# Fitting a nanobody to a RelE/ParE family toxin

A tryptophan sits on one of this toxin's helices, the only aromatic residue in a site otherwise made of aliphatic side chains, glycines and acids. The protein is a bacterial RelE/ParE family toxin from a type II toxin-antitoxin system, and our binder is a 125-residue nanobody. Every structure here is computed, and every verdict on binding is a prediction from a modeled interface, not a measurement.

Target sequence: MSWRVVLRPEVEGDVAEAAGWYEERHKGLGAMFVEEVITVWDELAENPLLNSRRDQAKNVRWRYPKRFPYRIVYEVFDEERVVVVAAVLHATRADRHWRARV

Starting nanobody: QVQLVESGGGLVQAGGSLRLACIASGRTFRRLSMAWFRQAPGKEREFVAAILSIDGSTYYGESVKGRFTISRDNAKNTVYLQMNRLKPEDTAVYFCAATVFSSPSLIRNEGYFFWGQGTQVTVSS

Folding the sequences together gives this model.
């Protein structure tokens, strides 16, 4: 049973900034980062509730790519079978940066 | 890992048609916006066409609008470029490219993170 994964507009900028930064450090690393982000989004489409759950007050969760210190923050809308990706931000960024989007 | 492989290039007479294909391997193809770029000798790489993942909207470079059609088949993980009424000026290496974006960066090289090796299209007079 699959879920529809939708991105907030800010997420394109998040991914572009991170991928650009990695690509400047090493050719191909930006593409590797994007591929891992896509992998997480595919996993969310299969089951957004597995291997996650961080926020106590909201149905907001996050996951990490395998090799990159970025948090992929998303909301789950159970009845609609929709996952809304809200942010892709470095794990050291304060929570307020993604909370403004949810 | 996402890999893109182009096919369908070749030699064709002016006025003829060719259909290019780009097969994507790896993760979910349907999350990728796909595009074709081309590069003729001595020229900068030029945007040809794009098809968005989000809604299937299509965009075309001015020089090919009305002659080329981009389409996708999600079941086959393939994007196509139908090229009609070909002109010698269409001679180039055609590259398939992919991104997760759907914003204005679609017409620029920097908006694409995955690239194929290219396929040669030659249009003779």
């Amino acid at each position: 049973m699959s879920w529809r994964v939708v991105l907030r507009p800010e997420v394109e900028g998040d991914v572009a900034e991170a991928a650009g930064w990695y690509e400047e450090r090493h050719k191909g690393l930006g593409a590797m980062f994007v591929e891992e982000v896509i992998t997480v989004w595919d996993e969310l489409a299969e089951n957004p509730l597995l291997n996650s759950r961080r926020d106590q007050a909201k149905n907001v969760r996050w996951r990490y790519p395998k090799r990159f210190p970025y948090r992929i923050v998303y909301e789950v809308f159970d009845e609609e079978r929709v996952v809304v990706v809200a942010a892709v931000l470095h794990a050291t960024r304060a929570d307020r940066h993604w909370r403004a989007r949810v | 890992q996402v890999q893109l492989v182009e096919s369908g290039g070749g030699l064709v007479q002016a006025g003829g048609s060719l259909r290019l294909a780009c097969i994507a391997s790896g993760r979910t193809f349907r999350r990728l916006s796909m595009a074709w770029f081309r590069q003729a000798p001595g020229k900068e790489r030029e945007f040809v066409a794009a098809i968005l993942s989000i809604d299937g909207s299509t965009y075309y470079g001015e020089s090919v609008k009305g002659r080329f059609t981009i389409s996708r088949d999600n079941a086959k993980n393939t994007v196509y470029l139908q090229m009609n009424r070909l002109k010698p000026e269409d001679t180039a290496v055609y590259f398939c490219a992919a991104t997760v974006f759907s914003s204005p960066s679609l017409i620029r090289n920097e908006g694409y993170f995955f690239w194929g090796q290219g396929t040669q299209v030659t249009v003779s007079s």

Numbering runs sequentially along each chain, with no antibody scheme. Mutations are always in the nanobody, and each variant is built on and compared with the baseline, the best design so far. The starting design has no reliable pose on the target.

## Leu32→Glu

Problem: How does the Leu32→Glu variant compare with the baseline in predicted affinity?

Solution: It falls short. This CDR1 mutation trades a hydrophobic side chain for an acid, which may be unwelcome near an acidic site. Neither design docks convincingly, so that is only a guess.

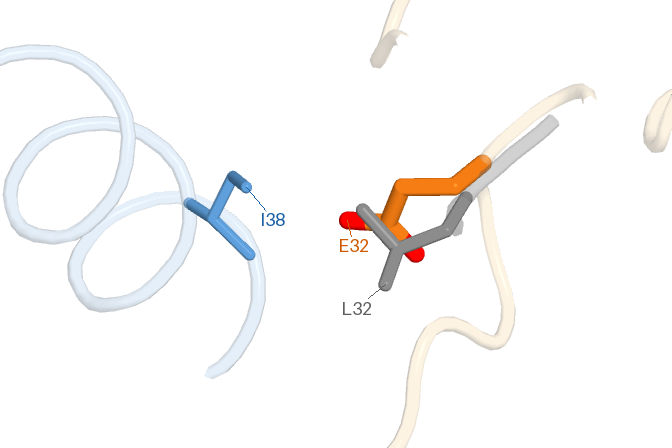
Leu32→Glu near target Ile38, with the old side chain in gray, the new one in orange and the target in blue. Throughout, dashed lines are the polar contacts of just the one model drawn; the description keeps to bonds found in a majority of the models.

## Arg30→Ser, Ser103→Asn and Gly111→Ile

Problem: Is predicted binding preserved with Arg30→Ser, Ser103→Asn and Gly111→Ile?

Solution: Yes, it is essentially unchanged. CDR1 loses a charge and CDR3 gains bulk, but the pose remains uncertain and the baseline stays.

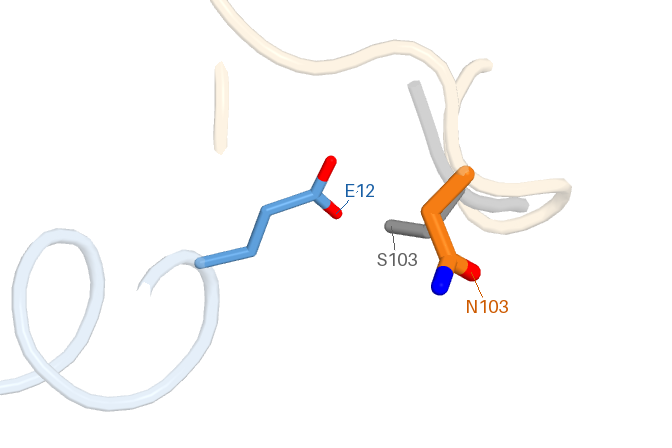
Ser103→Asn near target Glu12.

## Arg31→Tyr and Phe114→Ser

Problem: Is a variant with Arg31→Tyr and Phe114→Ser expected to bind better or worse?

Solution: Worse; predicted binding drops. CDR1 gains an aromatic ring while CDR3 gives one up. With no trustworthy pose, contacts cannot tell us which matters.

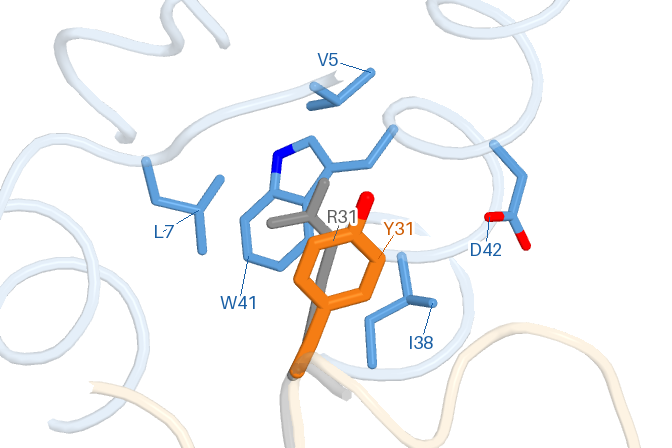
Arg31→Tyr near target Val5, Leu7, Ile38, Trp41 and Asp42, with the old binder laid onto the new pose.

## Thr28→Ser, Ser103→His and Phe113→Thr

Problem: Do Thr28→Ser, Ser103→His and Phe113→Thr enhance predicted binding?

Solution: No, they diminish it. Losing the phenylalanine removes hydrophobic surface from CDR3, but the placement is still too uncertain to blame any one mutation.

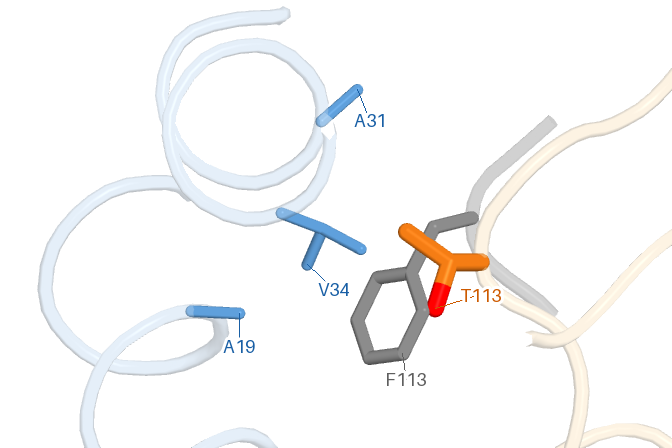
Phe113→Thr near target Ala19, Ala31 and Val34.

## Arg27→Lys, Arg31→Val and Phe113→Ile

Problem: If built, would a variant with Arg27→Lys, Arg31→Val and Phe113→Ile beat the baseline?

Solution: Probably not; it is predicted to fall short. Position 27 keeps its charge, while 31 and 113 become branched and aliphatic. No dependable pose explains the drop, and the starting design remains the baseline.

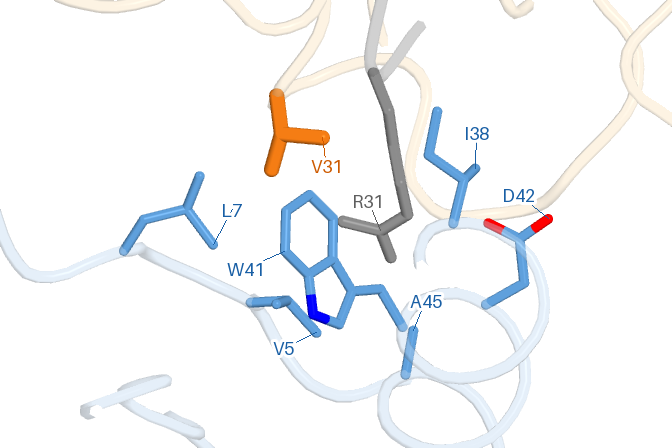
Arg31→Val near target Val5, Leu7, Ile38, Trp41, Asp42 and Ala45.

## Ser105→Arg

Problem: How does Ser105→Arg compare with the baseline in modeled affinity?

Solution: It outperforms it and becomes the new baseline. The nanobody now settles into a defined pose, with Arg105 in CDR3 resting against target Ala16. Arginine's long stem can cover a small hydrophobic residue, and its positive charge plausibly suits this acidic surface.

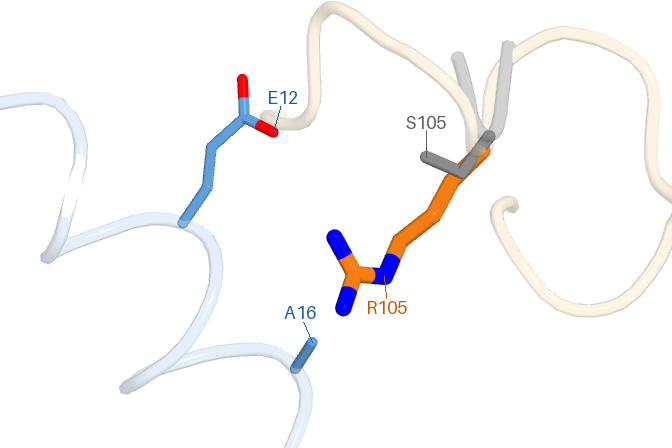
Ser105→Arg with target Glu12 and Ala16.

## Thr28→Ser and Arg31→Trp

Problem: Is predicted binding preserved with Thr28→Ser and Arg31→Trp?

Solution: Preserved and greatly improved, so both carry forward. Arg31 lies against target Val5, Ile38 and Trp41 and forms a salt bridge with Asp42. Trp31 keeps those hydrophobic partners, reaches Leu7 too, and replaces the salt bridge with a hydrogen bond. An indole seems well suited here, offering a broad face and an NH donor.

Ser28 retains threonine's contact with target Ile38 and adds a hydrogen bond to Asp42. Elsewhere, binder Arg105 gains a salt bridge with target Glu12 and Phe113 meets Glu23, while Val100 leaves Ile38 and Trp41. The credit belongs to the pair of mutations.

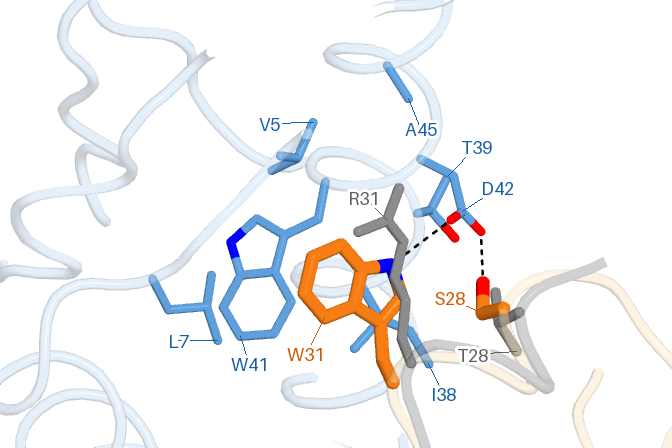
Arg31→Trp and Thr28→Ser with target Val5, Leu7, Ile38, Thr39, Trp41, Asp42 and Ala45.

## Pro104→Ser, Ile107→Leu and Glu110→Ser

Problem: Should Pro104→Ser, Ile107→Leu and Glu110→Ser make predicted binding better or worse?

Solution: Better, and all three join the baseline. None of these positions holds a lasting target contact before or after, so the effect is probably indirect. Binder Ser103 gains backbone and side-chain hydrogen bonds to target Glu12, while Ser102 loses its side-chain bond there and Phe113 leaves target Glu23 and Gly30. Removing the proline may let the loop resettle, and removing the acid may ease repulsion.

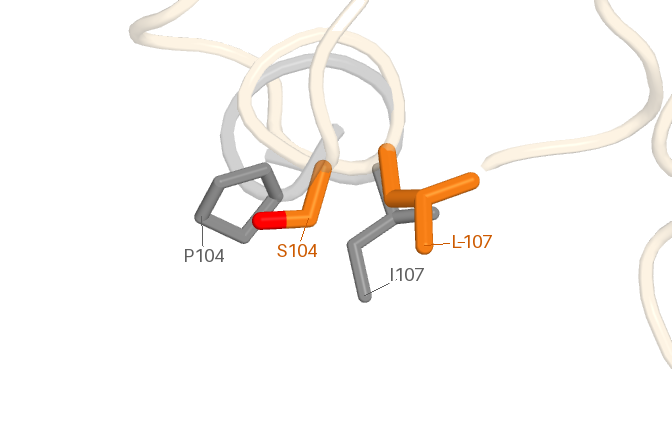
Pro104→Ser and Ile107→Leu, with no target residue close enough to draw.

## Leu32→Gly, Ser103→Phe and Arg105→Asn

Problem: Is modeled binding enhanced by Leu32→Gly, Ser103→Phe and Arg105→Asn?

Solution: No, it is sharply diminished, and the pose becomes unreliable. In the baseline, Leu32 only grazes target Ile38, but Ser103 and Arg105 both hold Glu12, and Arg105 covers Ala16. Phenylalanine has no hydroxyl and asparagine no charge, so a weaker grip on Glu12 is a likely contributor.

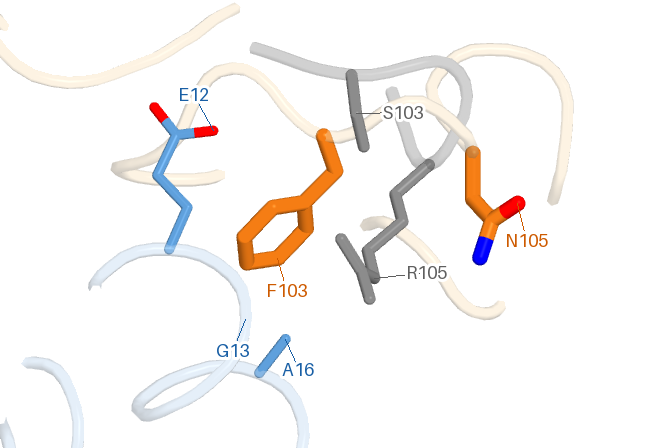
Ser103→Phe and Arg105→Asn near target Glu12, Gly13 and Ala16.

## Ser103→Pro

Problem: Would the Ser103→Pro variant beat the baseline?

Solution: Very unlikely; it is predicted to fall far short. Serine bonds to target Glu12 through both backbone and side chain, whereas proline makes no lasting contact. It lacks the amide hydrogen and the hydroxyl, and may also distort the loop. Binder Phe113 regains target Gly30, which evidently does not compensate.

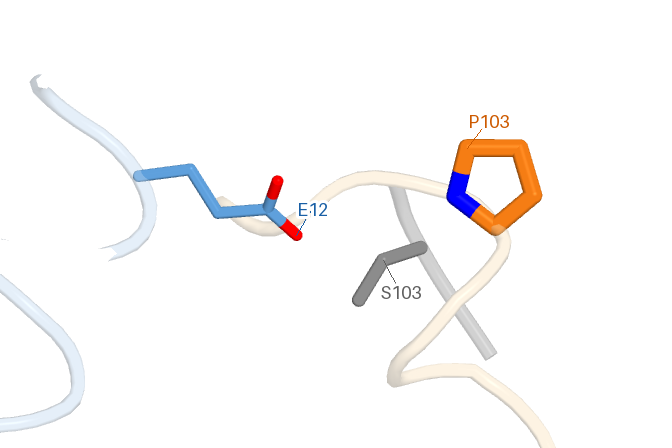
Ser103→Pro beside target Glu12.

## Leu106→Ile

Problem: How does Leu106→Ile compare with the baseline in predicted affinity?

Solution: It comes out ahead and carries forward. Neither side chain stays in touch with the target, so contacts do not explain the gain. Isoleucine's branching close to the backbone might steady CDR3.

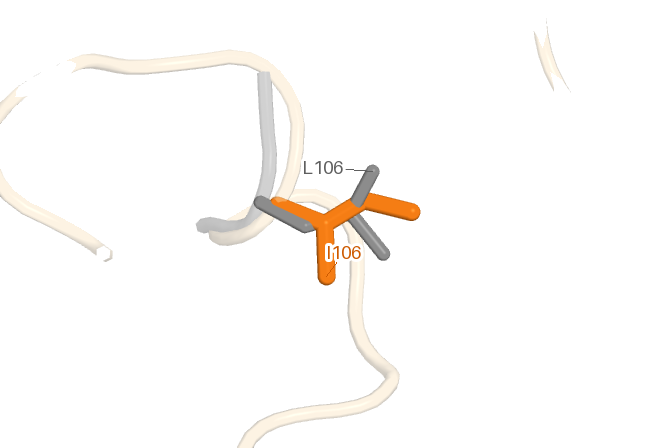
Leu106→Ile, with no target residue close enough to draw.

## Ser102→Asn, Phe113→Gly and Phe114→Asp

Problem: Does predicted binding survive Ser102→Asn, Phe113→Gly and Phe114→Asp?

Solution: No, it is greatly reduced, and no reliable pose remains. In the baseline, Ser102 has a backbone hydrogen bond to target Glu12. Phe113 covers target Ala19, Ala31 and Val34, and Phe114 covers Ala31, Val34 and Glu35. Removing both rings probably leaves this patch bare while bringing an acid near Glu35. Earlier variants replacing either ring also lost ground, though always alongside other mutations.

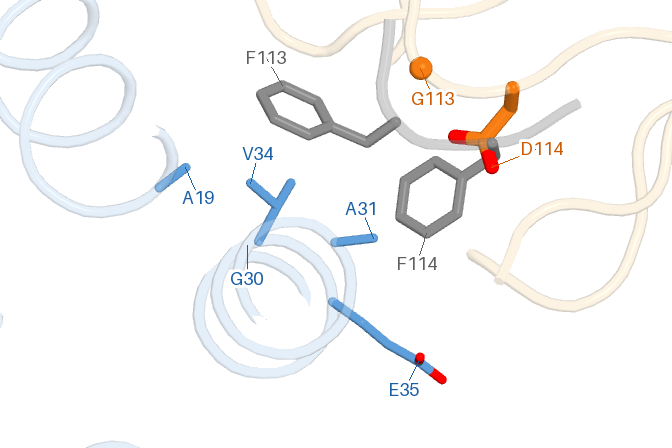
Phe113→Gly and Phe114→Asp near target Ala19, Gly30, Ala31, Val34 and Glu35.

## Arg30→Tyr

Problem: Is Arg30→Tyr expected to bind better or worse than the baseline?

Solution: Neither; the prediction is about the same, and the baseline stays. Arg30 only brushes target Val5, Asp42 and Ala45, and tyrosine brushes Val5 alone. Binder Arg27 also loses its salt bridge with target Glu46, suggesting that this edge of the interface contributes little.

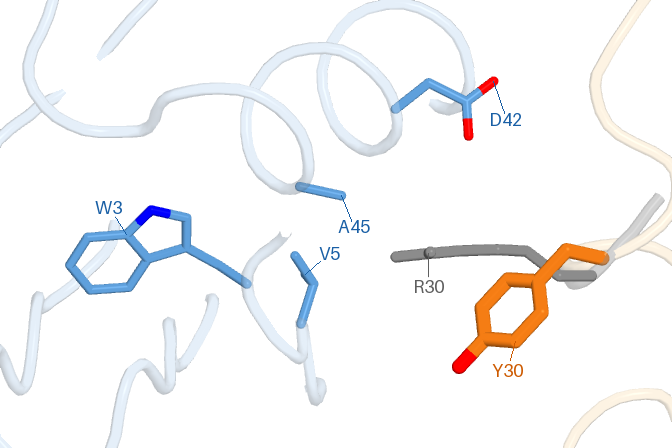
Arg30→Tyr near target Trp3, Val5, Asp42 and Ala45.

## Ser28→Arg, Trp31→Phe and Phe101→Arg

Problem: Do Ser28→Arg, Trp31→Phe and Phe101→Arg enhance predicted binding?

Solution: No, it falls steeply. Arg28 keeps target Ile38 but now leans on and hydrogen-bonds to Thr39, giving up Asp42. Phe31, smaller than tryptophan and without a donor, keeps target Val5, Ile38 and Trp41 but loses Leu7 and Asp42. Where Phe101 spans target Glu12, Val15 and Ala16, arginine touches only Ala16.

Binder Ser103 also loses its side-chain bond to target Glu12, and Arg105 loses Glu12 and Ala16. Binder Arg27 gains packing and a salt bridge with Asp42, and Val100 reaches Val15, but added positive charge seems a poor substitute for fit.

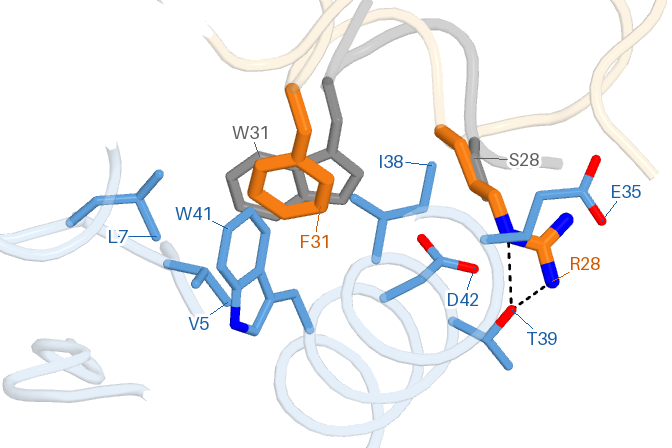
Trp31→Phe and Ser28→Arg with target Val5, Leu7, Glu35, Ile38, Thr39, Trp41 and Asp42.

## Val100→Tyr

Problem: If built, would Val100→Tyr beat the baseline?

Solution: Probably not; it is predicted to be far weaker. In the current baseline, Val100 nestles against target Val34 and Trp41. With tyrosine the model finds no convincing pose, which suggests too little room for a large ring.

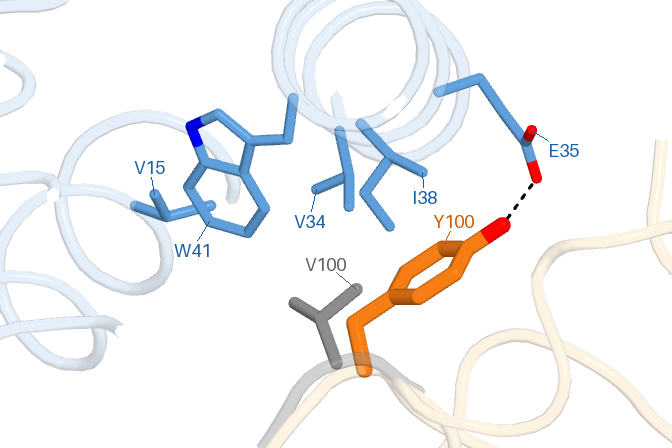
Val100→Tyr near target Val15, Val34, Glu35, Ile38 and Trp41.

## Phe101→Leu and Ser102→Arg

Problem: How do Phe101→Leu and Ser102→Arg compare with the baseline in modeled affinity?

Solution: They fall far short. Leu101 keeps target Glu12 and Ala16 but loses Val15, which binder Val100 picks up. Arg102 retains the backbone bond to Glu12 without adding a salt bridge, and binder Arg105 loses both Glu12 and Ala16. The smaller residue at 101, the bulkier one at 102, or both may unsettle the loop.

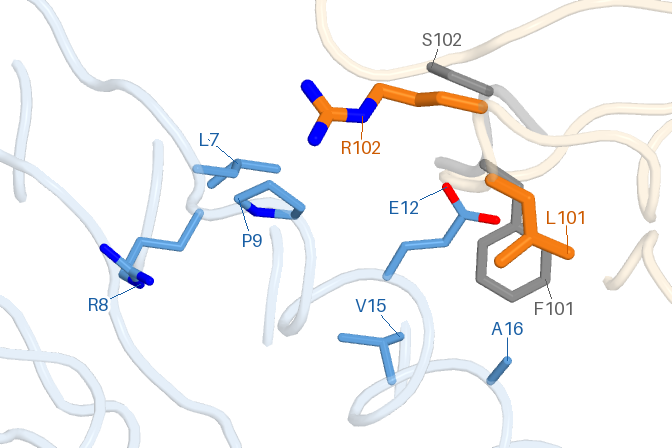
Phe101→Leu and Ser102→Arg with target Leu7, Arg8, Pro9, Glu12, Val15 and Ala16.

## Arg27→Asn and Arg30→Tyr

Problem: Is predicted binding preserved with Arg27→Asn and Arg30→Tyr?

Solution: Yes, essentially preserved, and the baseline stays. Asn27 gives up the salt bridge with target Glu46 and merely skims Asp42, while Tyr30 again just brushes Val5. That salt bridge looks dispensable, perhaps because water competes for charges at the rim.

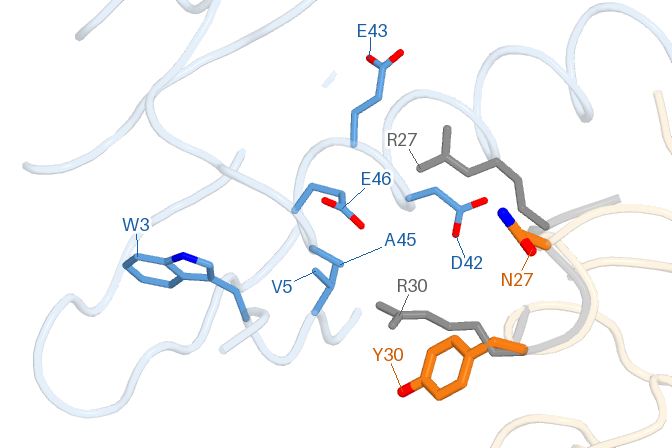
Arg27→Asn and Arg30→Tyr near target Trp3, Val5, Asp42, Glu43, Ala45 and Glu46.

## What this target wants

The best design carries Thr28→Ser, Arg31→Trp, Pro104→Ser, Ser105→Arg, Leu106→Ile, Ile107→Leu and Glu110→Ser. It is predicted to bind far better than the start, with a confidently modeled interface.

Final nanobody: QVQLVESGGGLVQAGGSLRLACIASGRSFRWLSMAWFRQAPGKEREFVAAILSIDGSTYYGESVKGRFTISRDNAKNTVYLQMNRLKPEDTAVYFCAATVFSSSRILRNSGYFFWGQGTQVTVSS

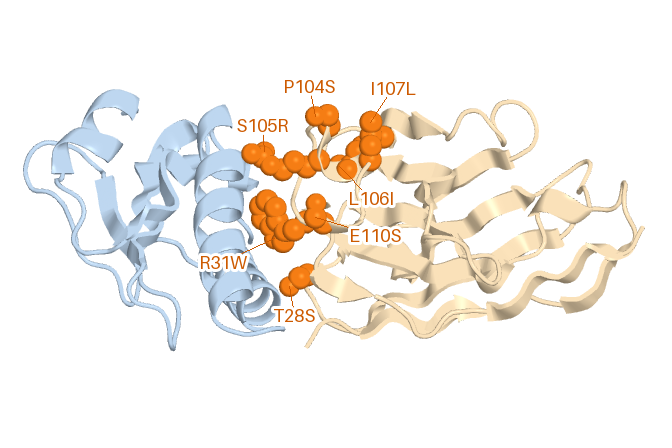
The final complex, with the target in pale blue, the nanobody in pale orange and the mutated side chains as orange spheres.

In CDR1, the predictions favor tryptophan at 31, covering target Val5, Leu7, Ile38 and Trp41 while bonding to Asp42, paired with a small hydroxyl at 28 that also reaches Asp42. Positions 27 and 30 appear tolerant. Nearby, framework Val2 makes a backbone hydrogen bond to target Glu35.

In CDR3, they favor surrounding target Glu12 with Ser102, Ser103 and Arg105, while Phe101 lies across Val15 and Ala16. They also favor a compact hydrophobe at 100, and aromatic rings at 113 and 114 over target Ala31 and Val34. Ser104, Ile106, Leu107 and Ser110 seem to help indirectly.

The clearest things to avoid are proline at 103 and tyrosine at 100, each heavily penalized on its own. Combined mutations also argue against shrinking the aromatic side chains, or adding arginines at the expense of the predicted fit around target Glu12.